The target was a DUF4362 domain-containing protein from Exiguobacterium.

Target sequence: MRKRIYLLFGVGILMLAGCASNDYPSEEAIKNGDIVTTPERANVDQFETFLQRVEANKKDTIRITNYTTEGDAILEDITYDGKQFVYSLDSSRDEYCSQADDREKEVCRNMQKKAENEGYVFTLTDCQEGQDHIVFTARPGELSDR

Starting binder sequence: MKYYYRLIRADYDNPAARELIRKLREVLEKNPDKFEEEMKRLFEQYEKENGYKLYPPELYRRVKR

Predicted complex (target, then binder):
């Protein structure tokens, strides 16, 4: 009788085995230096620092952390290696994460800056998988115009 | 489909943007295979009605399955 109860709980545990259960609240992300746009817009100046290092052909890495409407963190890492960009998305804290292979790194050969809404939109382009990634929107006045 | 979509909590205090998010959620619930098609239509309508263009980092992320 008790063994049947364990089997039910064991199956439930196995269904969660492919997902990280750790919280990553926005306050922790901000303290770590992640760029966060919701619920509080923070560390957005780190994107301009990253762009300056890219222009100087210097290696750098940023993390942009977004939160689902359910409060689950989605972490995007962008590394400039001195030649090109390496993009990855980590959704392991999202409760919809299943057998997804979402930490795989993808090389993108360029980043576009496009003026929009009196601000800027930044897109990784020439990516291995053939799709662009819009990664950041800068609001008016958030970036220098140089 | 190689991806699924997650709606992002927007920081806009804007009724039109909240309604857009509600419509996108309905598409994900009822017909997720059409999400990209419906999203493109809804974003175009939003831009036409409000004169402001929205982008994925503000409303959704595409997650590799």
């Amino acid at each position: 009788m008790r063994k049947r109860i364990y089997l039910l709980f064991g199956v439930g545990i196995l269904m969660l085995a492919g997902c990280a259960s750790n919280d990553y609240p926005s306050e922790e992300a901000i303290k770590n230096g992640d760029i966060v746009t919701t619920p509080e817009r923070a560390n957005v100046d780190q994107f301009e620092t990253f762009l300056q290092r890219v222009e100087a052909n210097k290696k750098d890495t940023i993390r942009i952390t977004n939160y689902t409407t359910e409060g689950d963190a989605i972490l995007e890492d962008i590394t400039y290696d001195g030649k090109q960009f390496v993009y990855s998305l980590d959704s392991s804290r999202d409760e919809y994460c299943s057998q997804a292979d979402d930490r795989e790194k993808e090389v993108c050969r360029n980043m576009q800056k496009k003026a929009e809404n009196e601000g800027y939109v930044f897109t990784l382009t020439d990516c291995q998988e053939g799709q662009d990634h819009i990664v950041f929107t800068a609001r008016p006045g958030e970036l220098s115009d140089r | 489909m190689k991806y699924y979509y997650r709606l992002i909590r927007a920081d806009y205090d804007n009724p039109a943007a909240r309604e857009l998010i509600r419509k996108l959620r309905e598409v994900l619930e009822k017909n997720p295979d059409k999400f990209e098609e419906e999203m493109k239509r809804l974003f175009e309508q939003y831009e036409k009605e409000n004169g402001y263009k929205l982008y994925p980092p503000e409303l959704y992320r595409r997650v590799k399955r």

All structures and effects on binding were computed by a predictive model, not measured.

## Mutant 1

A10G+Y55D+R61Y greatly underperformed the starting binder, the first baseline, in silico. No reliable pose emerged, leaving only the old contacts to interpret. Binder Y55 had hydrogen-bonded to target E116 and packed against V121, I134 and T137, so aspartate would replace a ring with a charge beside an acid. Binder R61 had formed a salt bridge with target E76, which tyrosine cannot do, while A10 had only grazed target T38.

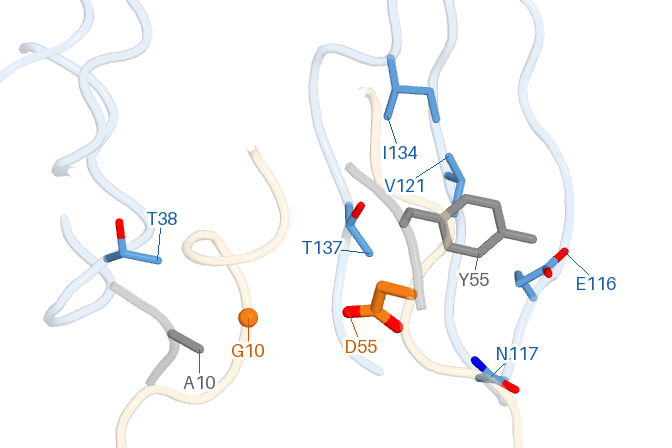
Y55D and A10G near target T38, E116, V121 and I134, with old side chains gray, new ones orange and target residues blue. These views use one predicted model apiece and draw its polar contacts as dashes; the text counts only contacts that most of the models share.

## Mutant 2

R9L+E58R+R62D was predicted to destabilize the complex severely, and its pose was uncertain. Binder R9 had contacted target T38, P39 and Y67, E58 had hydrogen-bonded to target T137, and R62 to target Q131 and D132. The charge reversal near D132 may have been repulsive, but the substitutions could not be separated.

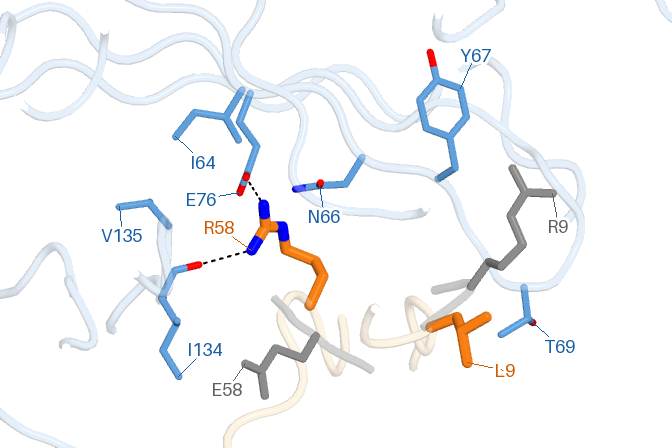
R9L and E58R with target Y67, T69, I134 and V135.

## Mutant 3

R25M+Y55R+P57S underperformed in silico and could not be placed reliably. Methionine cannot reproduce the hydrogen bond and salt bridge from binder helix residue R25 to target T69 and E70. The other substitutions removed rings that had rested on target I134, plausibly weakening the nonpolar packing.

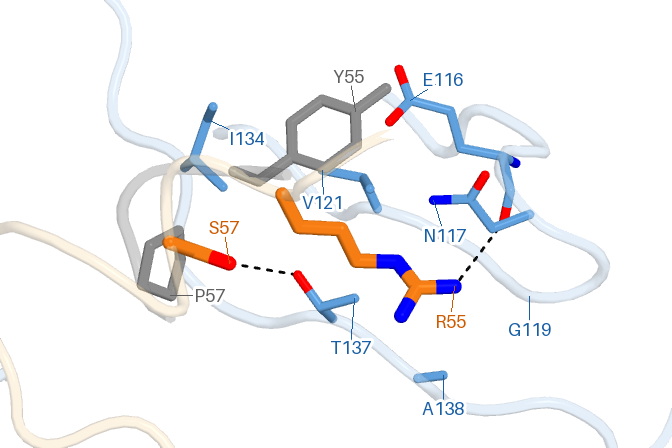
Y55R and P57S with target E116, V121, I134 and T137.

## Mutant 4

With R6L+R25Q+Y52W, predicted stability fell sharply and no dependable pose remained. R6, in the binder's first strand, had formed salt bridges with target E70, D72 and D94 while packing against T68, I74 and Y96. Together, R6L and R25Q removed two positive charges from this acidic region, a likely cost. Binder Y52 had lain against target N117.

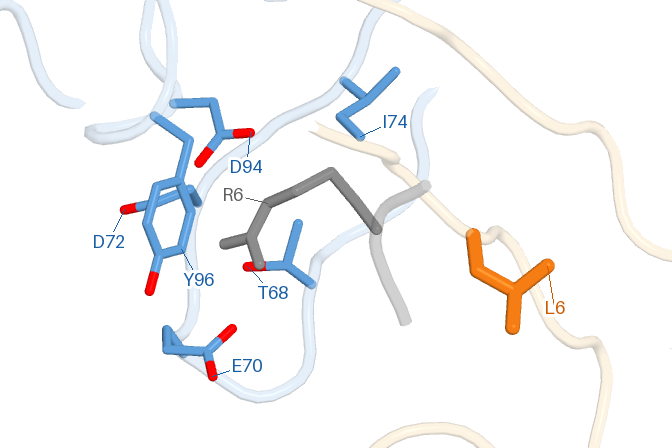
R6L, laid onto the earlier design's pose, with target E70, D72, D94 and Y96.

## Mutant 5

R9A+A10P outperformed the baseline in silico and replaced it. Binder A9 lost the packing against target P39 but kept the backbone hydrogen bonds to T38 and Y67, which need no long side chain. Binder P10 made no persistent contact. Proline may have stiffened the loop, since no added contact explained the gain.

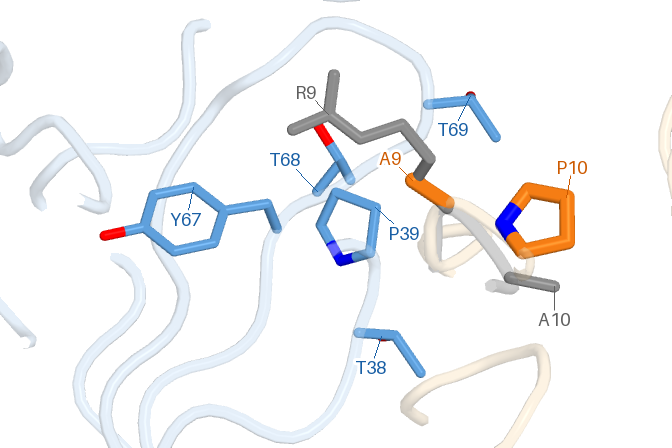
R9A and A10P with target T38, P39 and Y67.

## Mutant 6

Y55Q+E58Q was predicted to be strongly destabilizing, and the binder had no well-defined placement. Glutamine can hydrogen-bond, but lacks the broad ring that binder Y55 had laid on target E116, V121 and I134. The change at binder E58, which had packed against target T137, was more conservative.

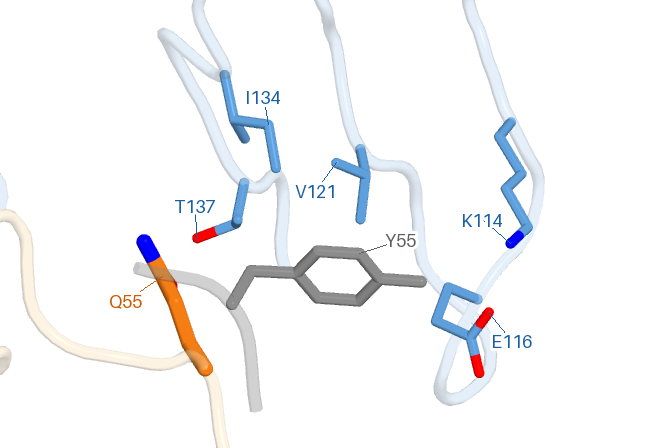
Y55Q, laid onto the earlier design's pose, with target E116, V121 and I134.

## Mutant 7

The baseline outperformed L7N+D11E+R61Q in silico. Binder N7 preserved the backbone bond to target T69, and E11 gained a salt bridge with target R139. However, Q61 in the second strand lost the salt bridge to target E76, and binder R6 lost its bridge to target D72. These losses may have outweighed the gain.

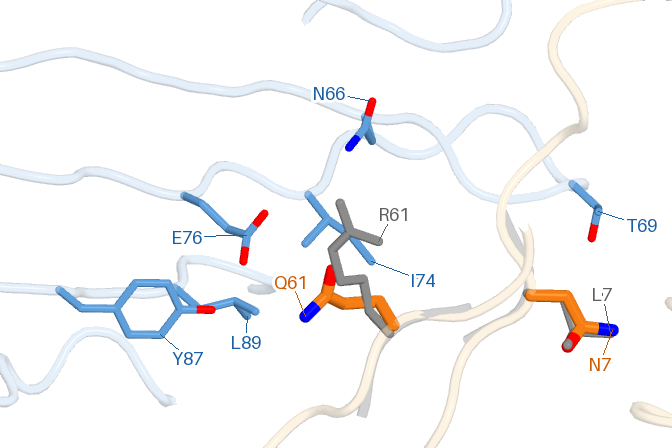
R61Q and L7N with target T69, I74, E76 and L89.

## Mutant 8

R6G+Y52L underperformed by a wide margin in silico, yielding no trustworthy pose. Glycine removed the whole side chain that had linked binder position 6 to the target's acidic cluster. As in mutant 4, binder Y52 also changed, so the loss could not be assigned to R6 alone.

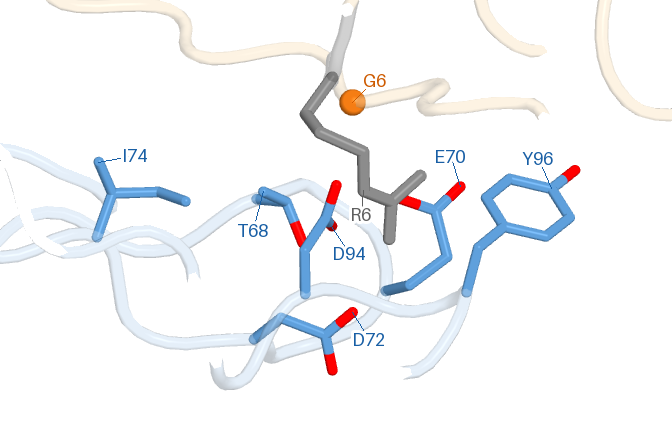
R6G with target E70, D72, I74, D94 and Y96.

## Mutant 9

For N14Y+E58Q+R65Q, the prediction was a much less stable complex. The pose shifted, and binder Q58 hydrogen-bonded to the backbone of target I134 instead of packing against T137. Binder P56 and P57 left target I134, and R61 left target I74. Neither Y14 nor Q65 engaged the target steadily, and the cause of the shift was unclear.

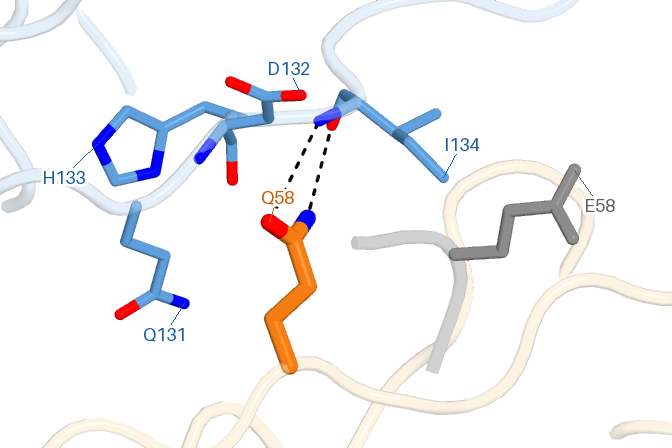
E58Q, with the old binder laid onto the new pose, near target Q131, D132, H133 and I134.

## Mutant 10

I8L+N31D+P57N was predicted to stabilize the complex and became the baseline. Binder loop residues L8 and N57 kept their predecessors' packing against target N66 and I134, respectively, while D31 made no lasting contact. Binder D11 gained a salt bridge with target R139. This may have helped, although binder A9 and V63 lost contacts with target T38 and L89.

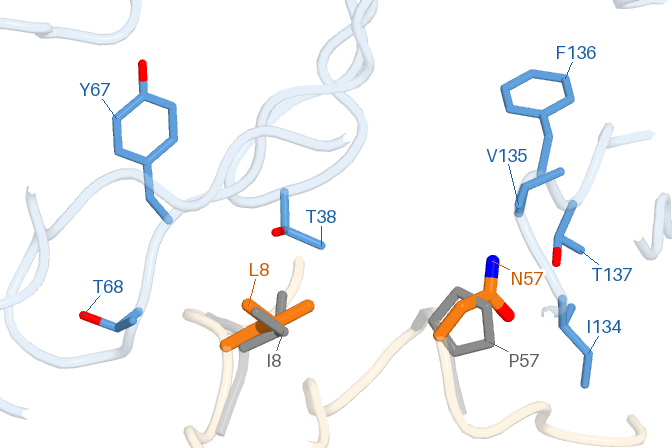
I8L and P57N with target T38, Y67, I134 and T137.

## Mutant 11

L8K+Y55F fell short of the baseline in silico. Binder K8 still packed against target N66. Binder F55 retained the ring contacts but, lacking a hydroxyl, lost the hydrogen bond to target E116. This suggested a role for the hydroxyl, though binder R6 also lost contacts with target T68 and D72.

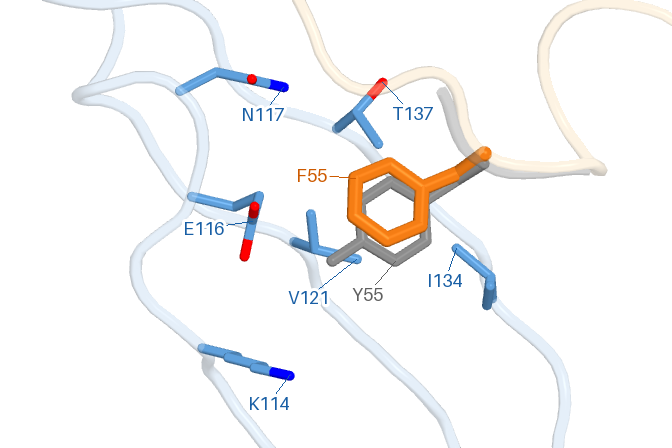
Y55F with target E116, V121 and I134.

## Mutant 12

E58Q+Y60F outperformed the baseline in silico, and both substitutions were carried forward. Binder Q58 packed against target T137 as glutamate had, and position 60 remained without steady contact, so the contacts did not explain the gain. The tolerance of E58Q here pointed to the accompanying substitutions as the likelier liabilities in mutants 6 and 9.

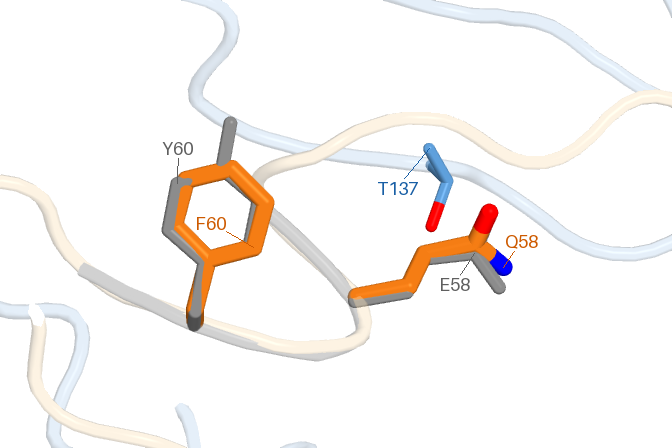
E58Q and Y60F with target T137.

## Mutant 13

R6N+N57V was predicted to destabilize the complex. Binder N6 hydrogen-bonded to target D94 but lost all of arginine's salt bridges and its packing against Y96, whereas V57 still rested on target I134. A short, neutral side chain seemed a poor match for the acidic cluster. Binder R62 and K64 also lost bonds to target Q131 and E129.

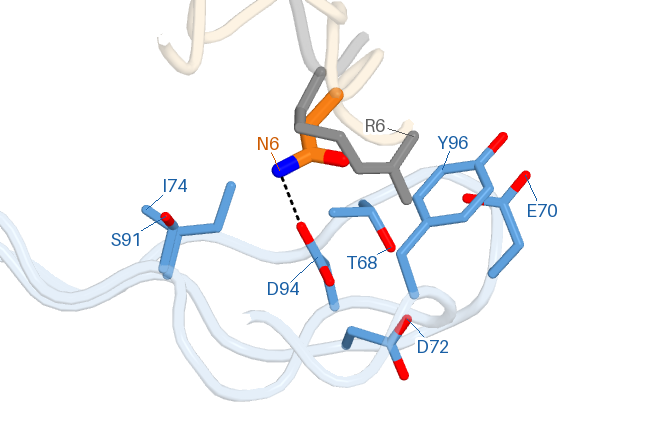
R6N with target E70, D72, D94 and Y96.

## Mutant 14

Y4H+Y12K improved predicted stability and was adopted as the baseline. Binder H4 only brushed target Y96, against which tyrosine had packed. Binder K12, previously a marginal contact, formed a backbone hydrogen bond with target P39, and binder R6 gained packing against target C97. Either new contact could have contributed.

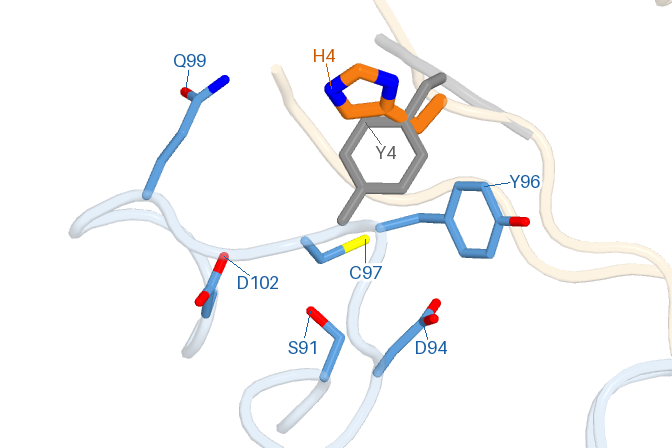
Y4H with target D94, Y96 and C97.

## Mutant 15

V63A+R65H underperformed in silico. Binder V63 had packed against target S91 and C97, but the smaller alanine only skimmed L89 and S91, and neighboring binder R6 lost contact with target Y96 and C97. Position 65 made no steady contact before or after, making lost packing the more plausible cause.

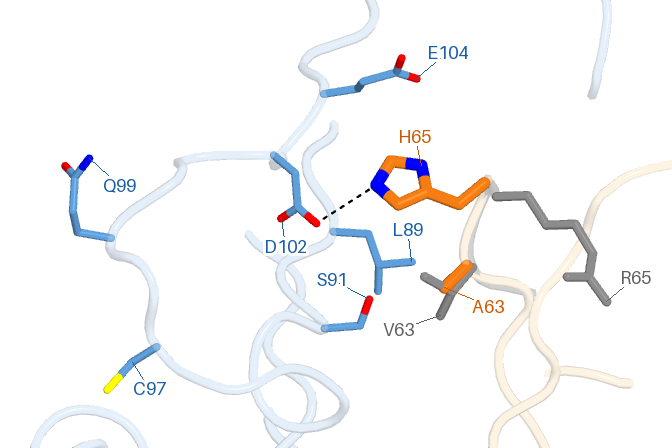
V63A and R65H with target L89, S91, C97 and E104.

## Mutant 16

N57Y+Q58Y lowered the predicted stability of the complex. Binder Y57 spread across target I134 to T137, exchanging a hydrogen bond to T137 for one to the V135 backbone, and Y58 added a bond to target N117. Binder L8 lost its packing against target N66, however. The larger rings may have disturbed the fit elsewhere despite adding local contacts.

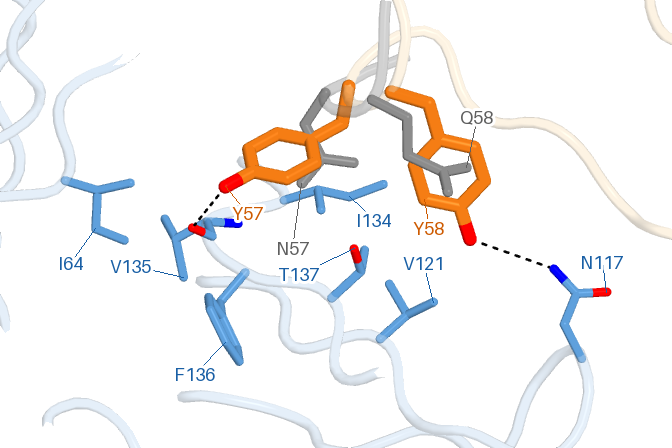
N57Y and Q58Y with target N117, I134, V135, F136 and T137.

## Mutant 17

Y3S+A9F+N57Y fared far worse than the baseline in silico. Binder S3 lost the hydrogen bond to target Q131, and F9 added nothing to alanine's contacts. Y57 again spread along the target strand, and binder L8 again left target N66, consistent with a cost of bulk at position 57. Binder R6 also lost packing against target Y96 and C97.

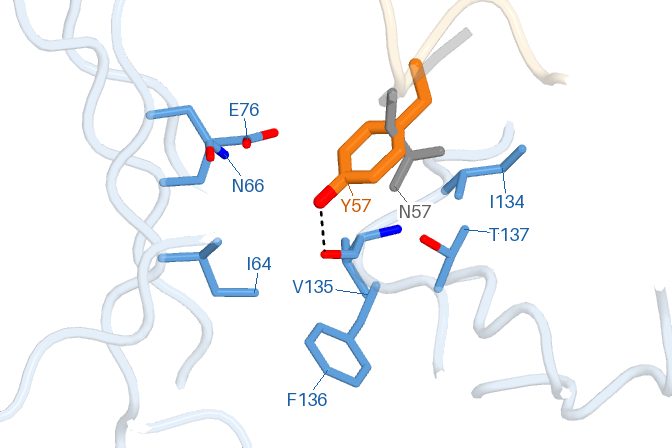
N57Y with target N66, I134, V135 and F136.

## Mutant 18

A large predicted destabilization followed D11S+K53P+P56V. Binder S11 reduced the salt bridge with target R139 to a hydrogen bond, and V56 lost a faint contact with target I134. P53 lost lysine's packing against target E116 and backbone bond to N117. Proline may have distorted this binder loop, because Y52 also left target N117 and Y55 lost its E116 hydrogen bond and I134 packing.

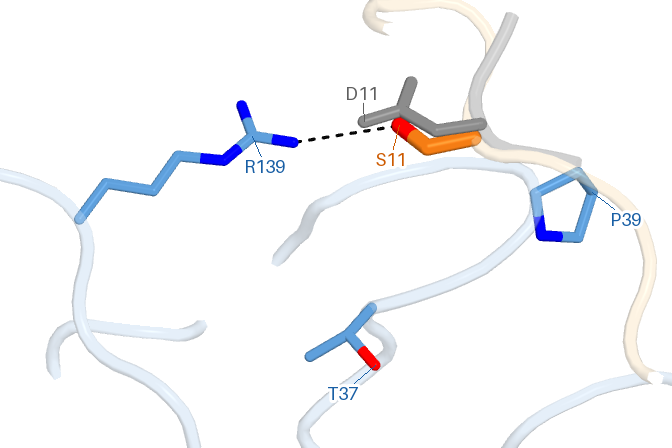
D11S with target T37, P39 and R139.

## Mutant 19

A9Q+N57V performed on par with the baseline in silico and was not retained. Binder Q9 added contacts with target Y67 and T68, while V57 traded the hydrogen bond to target T137 for packing against V135. The apparent tolerance of valine implicated R6N in mutant 13, although the baselines differed.

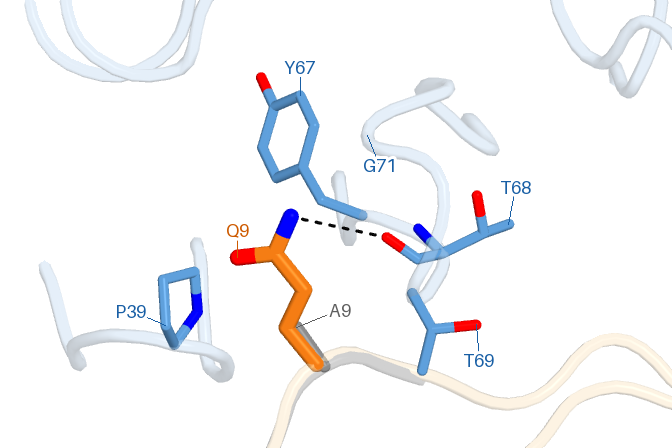
A9Q with target P39, Y67 and T68.

## Final design and target preferences

Mutant 14 was the best design overall, carrying Y4H+I8L+R9A+A10P+Y12K+N31D+P57N+E58Q+Y60F. It far outperformed the starting binder in silico, with a confidently predicted interface.

Final binder sequence: MKYHYRLLAPDKDNPAARELIRKLREVLEKDPDKFEEEMKRLFEQYEKENGYKLYPNQLFRRVKR

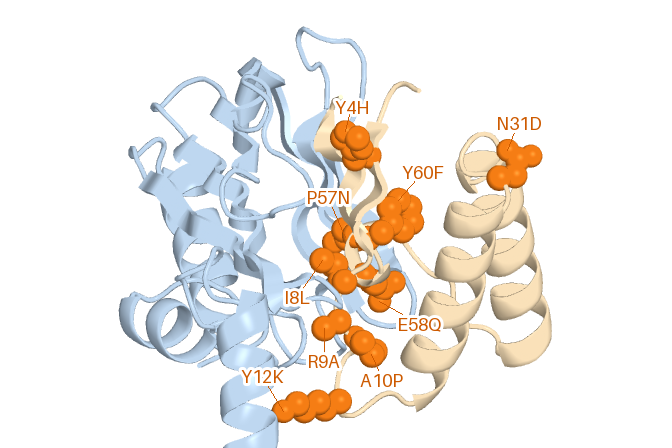
The final complex, with the target pale blue, the binder pale orange and side chains that differ from the start shown as orange spheres.

The predictions favored arginine at binder position 6, combining charge for target E70 and D94 with packing against I74 and Y96, and tyrosine at 55, combining a ring for target V121 and I134 with a hydroxyl for E116. Every mutant altering either residue underperformed, although none altered it alone. The best design also paired binder R25, R61 and K64 with target E70, E76 and E129, and binder D11 with target R139.

Binder positions 7, 9 and 12 hydrogen-bonded through the backbone to target T69, Y67 and P39, and alanine sufficed at 9. Valine suited the packing at binder position 63, and asparagine or valine was accommodated at 57. The predictions argued against removing the positive charges facing the target's acids, shrinking binder Y3 or V63, and introducing proline at 53 or tyrosine at 57, even where it added contacts.